# Fitting a nanobody to PilT, mutation by mutation

The starting design is a nanobody modelled against a largely helical patch of the twitching motility protein PilT from Candidatus Thermoplasmatota.

Target sequence: MSRMINHTSPIVGGLVKVVLDTNALLAPFSRGIWLEDELQRVLGGVEIYVPSSVLEELRRLSGGMPEARAALLLASRYRTVEVSGRGDEGVLEAASRLGAVLVTNDARLRAEARRRGIRVAFLRTMSRLEVEG

Starting nanobody: QVQLVESGGGSVQPGESLRLSCQASGRILRIFFMAWYRQAPGKQRELVARILSSGKLNYGDSAWGRFTISRDNTRNTVYLQMTSLNVEDTAVYYCNGPFLVDGEEAEVSNYWGRGTQVTVSS

The binder's CDR3 loop lies against target Phe29, Trp34 and Leu73. CDR1 reaches target Phe29, Gly32, Pro66 and Ala70, while CDR2 meets target Ser30 through Gly32 and Met126. Numbering is sequential along each chain, not an antibody scheme.

All structures and outcomes here are computed predictions, untested by experiment. Each variant is made from the best design so far, the parent, and compared with it.

## 1. What does R30K/N110T do?

Binder Arg30 rests on target Pro66; binder Asn110 touches target Trp34 and hydrogen-bonds to Asp37.

Result: The variant underperforms in silico and is dropped. It has no reliable pose, so contacts cannot explain why.

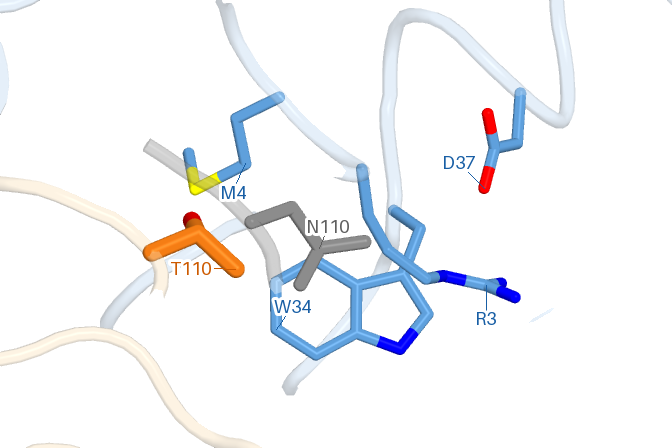
N110T near target Trp34 and Asp37, with the old side chain gray, the new one orange and target residues blue. Here and below, any dashes link polar atoms that lie close in one sampled model; the text goes by what most predictions agree on, which may be fewer bonds.

## 2. How does V108L/N110I fare?

Binder Val108 sits among target Phe29, Trp34 and Leu73, with a backbone hydrogen bond to Arg77. Binder Asn110 meets target Trp34 and Asp37.

Result: Predicted binding is far worse, and the parent stays. No dependable pose emerges. Leucine may fit poorly, or isoleucine may not suit a position beside an acid.

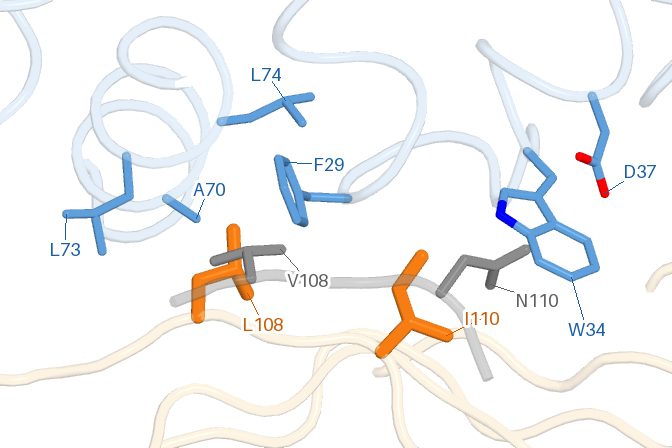
V108L/N110I among target Phe29, Trp34, Asp37 and Leu73.

## 3. What about F32M/N58D?

Binder Phe32 lies against target Phe29 and Ala70, and binder Asn58 against target Met126.

Result: The variant ties the parent in silico and is not kept. Met32 retains only target Phe29, while Asp58 still meets target Met126. Elsewhere, binder Arg30 gains a salt bridge to target Glu67 and binder Phe33 reaches target Pro28, perhaps compensating.

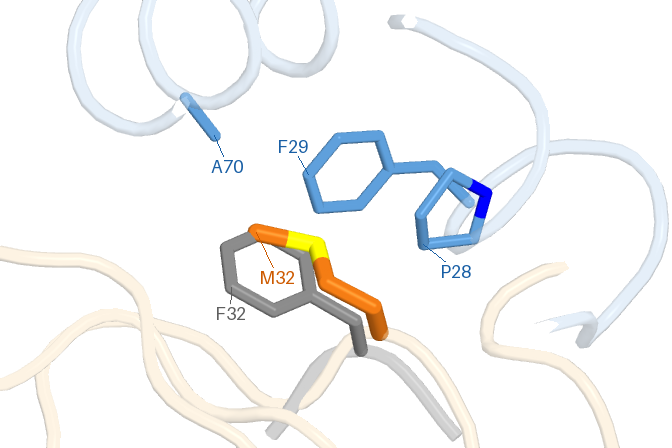
F32M beside target Pro28, Phe29 and Ala70.

## 4. What happens with R50E/Y59F?

Binder Arg50 lies on target Gly32 and hydrogen-bonds to the backbone there and at Arg31. Binder Tyr59 grazes target Met126.

Result: The pair underperforms badly in silico, leaving the parent in place. The pose is uncertain, but glutamate cannot donate hydrogen bonds to backbone carbonyls as arginine can, a plausible cause. Y59F may also contribute.

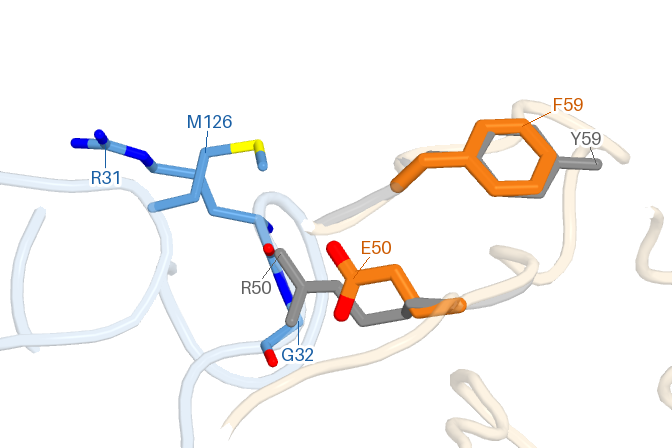
R50E/Y59F overlaid on the parent's pose, near target Arg31, Gly32 and Met126.

## 5. How does R50K/V108I compare?

Binder Arg50 bonds to the target backbone at Arg31 and Gly32; binder Val108 occupies the target's hydrophobic patch around Phe29.

Result: This variant is predicted to bind better and becomes the parent. Ile108 keeps valine's contacts and adds target Ala70. Lys50 keeps the bond to target Gly32 but not Arg31, and binder Arg45 loses its backbone bond to target Arg128. Isoleucine's extra carbon may fill the patch better, though neither mutation is tested alone.

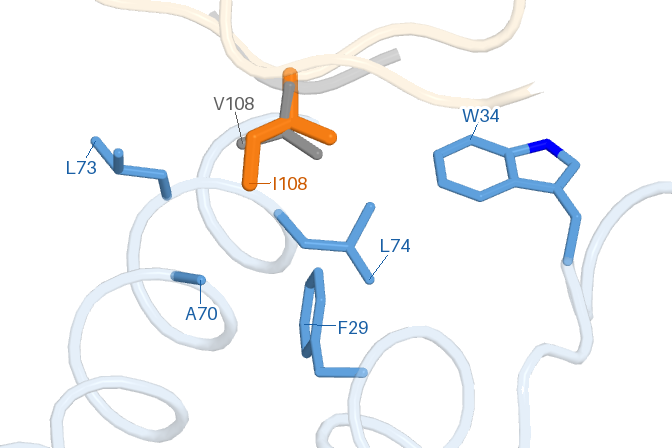
V108I against target Phe29, Trp34, Ala70 and Leu73.

## 6. What comes of L52G/N110F?

Binder Leu52 now leans on target Arg31 and Gly32. Binder Asn110 still contacts target Trp34 and Asp37.

Result: The variant is predicted to bind far worse and is discarded. It lacks a trustworthy pose; glycine removes a packing side chain, and phenylalanine may crowd its neighbors.

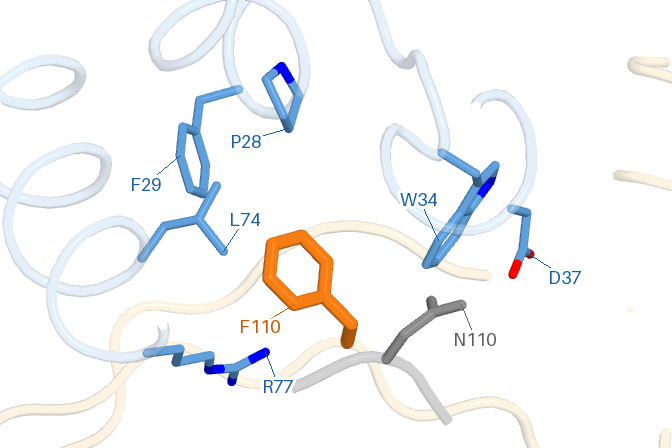
N110F near target Trp34, Asp37 and Arg77.

## 7. What does L52I change?

This mutation moves the branch point of binder Leu52, which touches target Arg31 and Gly32.

Result: Predicted binding is about the same, so leucine stays. Ile52 touches the same residues, suggesting that either hydrophobic shape serves.

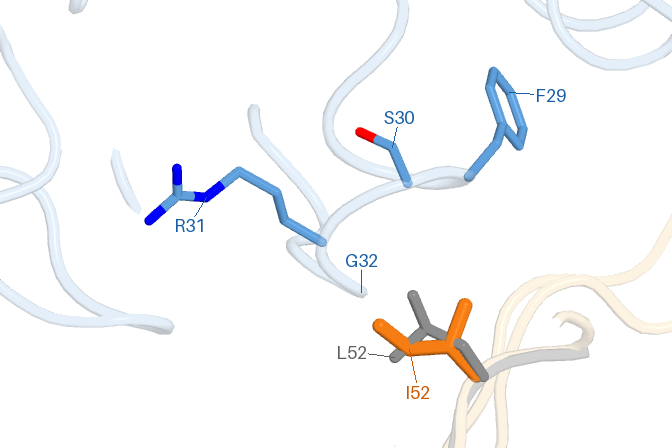
L52I beside target Arg31 and Gly32, with the parent overlaid on the variant's pose.

## 8. How does F32V/L52E perform?

Binder Phe32 covers target Phe29 and Ala70, while binder Leu52 meets target Arg31 and Gly32.

Result: It underperforms by a wide margin in silico and is set aside. With no clear pose, reasons are tentative: valine may be too short, and glutamate may be costly to bury even beside an arginine.

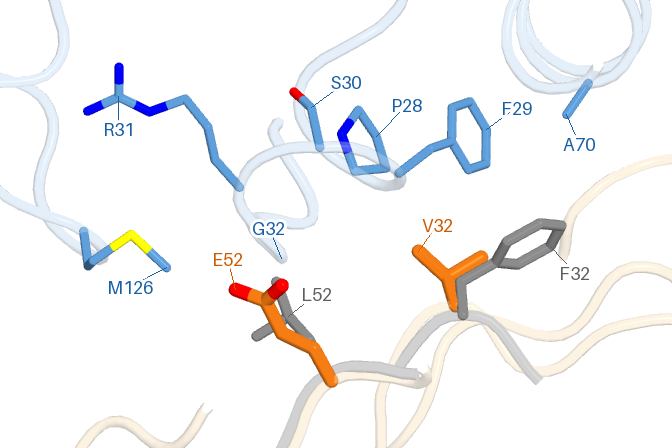
F32V/L52E overlaid on the parent's pose, near target Phe29, Arg31, Gly32 and Ala70.

## 9. What follows from I108E?

Binder Ile108 nestles among target Phe29, Trp34, Ala70 and Leu73.

Result: Binding is predicted to be far worse, so isoleucine remains. The variant finds no convincing pose, probably because a charge suits this oily patch poorly, despite nearby target Arg77.

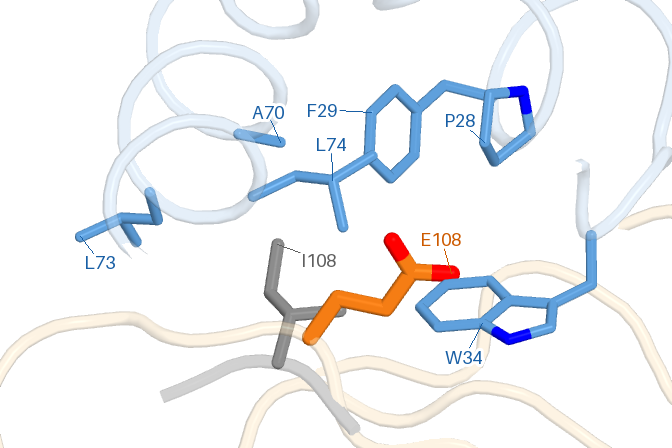
I108E overlaid on the parent's pose, among target Phe29, Trp34, Ala70 and Leu73.

## 10. What about D102L/N110P?

Binder Asp102 has no consistent target contact; binder Asn110 engages target Trp34 and Asp37.

Result: The pair heavily underperforms in silico and is dropped. Its placement is unresolved. Proline may distort CDR3, although an indirect effect of D102L is possible.

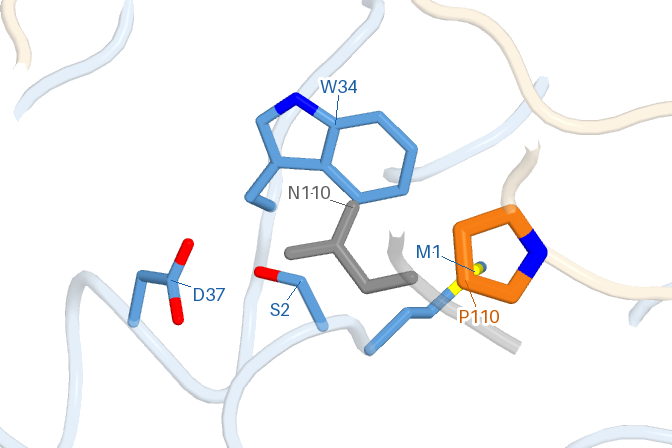
N110P near target Trp34 and Asp37.

## 11. What does R30K do alone?

In this parent, binder Arg30 only brushes target Pro66 and Glu67.

Result: The variant roughly matches the parent in silico and is not adopted. Lys30 makes no lasting contact. This points to N110T as the likelier problem in variant 1, though the parent differed.

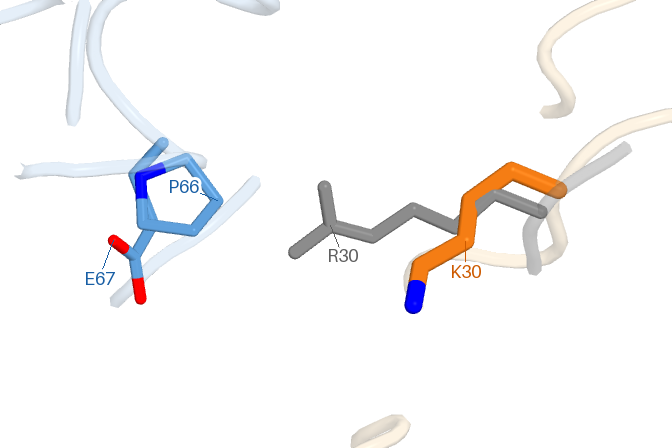
R30K near target Pro66 and Glu67.

## 12. How does P98L fare?

Binder Pro98, in CDR3, rests against target Trp34.

Result: P98L outperforms the parent in silico and is carried forward. Leu98 touches target Phe29 as well as Trp34, and this longer hydrophobic reach probably explains the gain. Binder Ile108 loses target Trp34, and binder Asn110 loses its hydrogen bond to target Asp37, so that bond appears dispensable here.

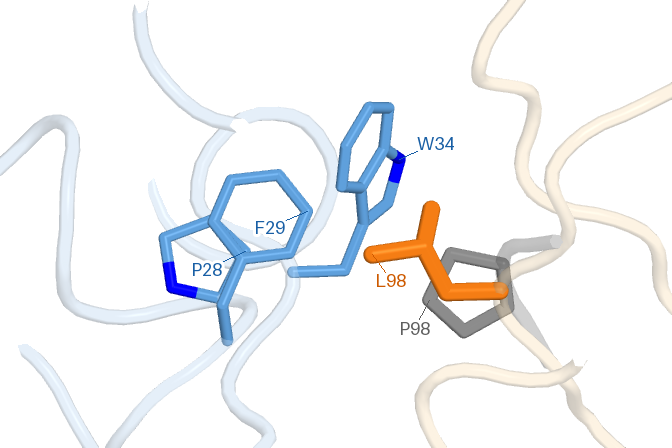
P98L beside target Pro28, Phe29 and Trp34.

## 13. What happens with F33L?

Binder Phe33, in CDR1, lies over target Gly32.

Result: The variant is predicted to bind far worse, and phenylalanine stays. Leu33 still touches target Gly32, though binder Leu52 no longer does. That small change hardly explains the drop; perhaps a flat ring covers glycine's exposed backbone better.

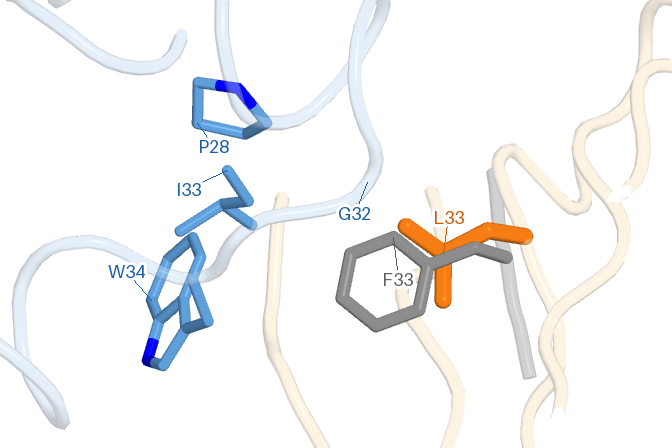
F33L near target Pro28, Gly32, Ile33 and Trp34.

## 14. What comes of K56S/A106W?

Binder Lys56 skims target Ser30, and binder Ala106 just reaches target Leu73.

Result: Predicted binding is essentially unchanged, and the parent stands. Ser56 has no stable contact and Trp106 only grazes target Leu73, suggesting that both positions are peripheral.

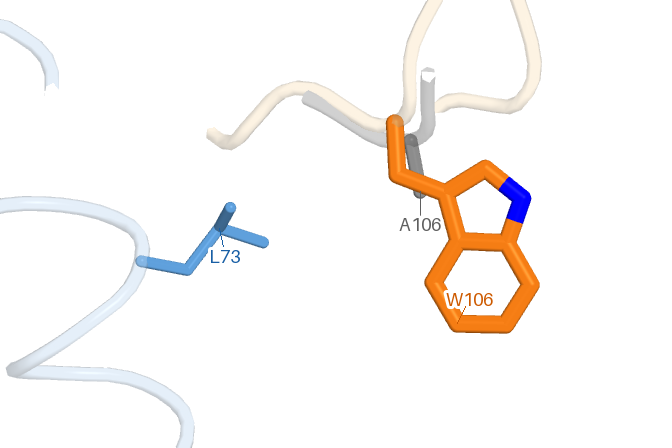
A106W beside target Leu73.

## 15. How does F32W/K50R compare?

Binder Phe32 contacts target Phe29 and Ala70; binder Lys50 hydrogen-bonds to the backbone of target Gly32.

Result: The variant outperforms the parent in silico and replaces it. Trp32 adds target Pro66 and Glu67, while the restored Arg50 bonds to the target backbone at Arg31, Gly32 and Met126. Binder Leu52 loses target Gly32, and binder Ile108 loses target Ala70. The broader ring, the richer hydrogen bonding or both could be responsible.

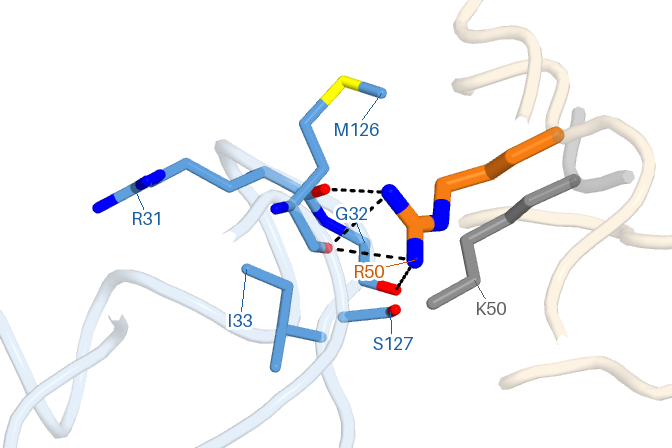
K50R near target Arg31, Gly32 and Met126.

## 16. What does R50Y/L52Q do?

Binder Arg50 bridges the target backbone around Gly32 and Met126, and binder Leu52 touches target Arg31.

Result: Predicted binding is far worse, so the parent is retained. No reliable pose is found. Tyrosine probably cannot reproduce arginine's hydrogen bonds, and polar glutamine may pack less well than leucine.

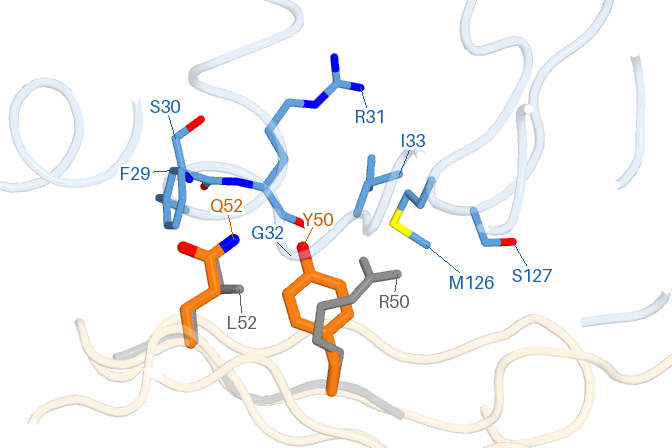
R50Y/L52Q overlaid on the parent's pose, near target Arg31, Gly32 and Met126.

## The resulting design

The best design is variant 15, which carries F32W/P98L/V108I, with position 50 back to arginine. It is predicted to bind far better than the start, with a confidently modelled interface.

Final nanobody: QVQLVESGGGSVQPGESLRLSCQASGRILRIWFMAWYRQAPGKQRELVARILSSGKLNYGDSAWGRFTISRDNTRNTVYLQMTSLNVEDTAVYYCNGLFLVDGEEAEISNYWGRGTQVTVSS

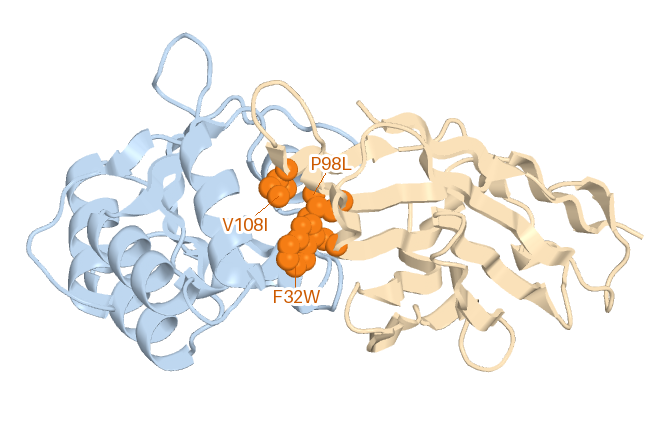
The final complex, with the target pale blue, the binder pale orange and side chains that differ from the start as orange spheres.

## What PilT wants from a binder

The predictions favor hydrophobic side chains around target Phe29: tryptophan at binder position 32, leucine at 98 and isoleucine at 108. Only Leu98's benefit is shown in isolation.

Around target Arg31 and Gly32, they favor phenylalanine at binder position 33, leucine or isoleucine at 52, and a long, positive hydrogen-bond donor at 50, arginine in the best design. Binder positions 30, 56 and 106 appear tolerant.

The clearest things to avoid are glutamate at 108 and leucine at 33. Paired mutations also argue, less directly, against valine at 32, glutamate or tyrosine at 50, and glycine or polar residues at 52. Binder Asn110 is best left alone, since every variant replacing it underperforms in silico, though always alongside another mutation.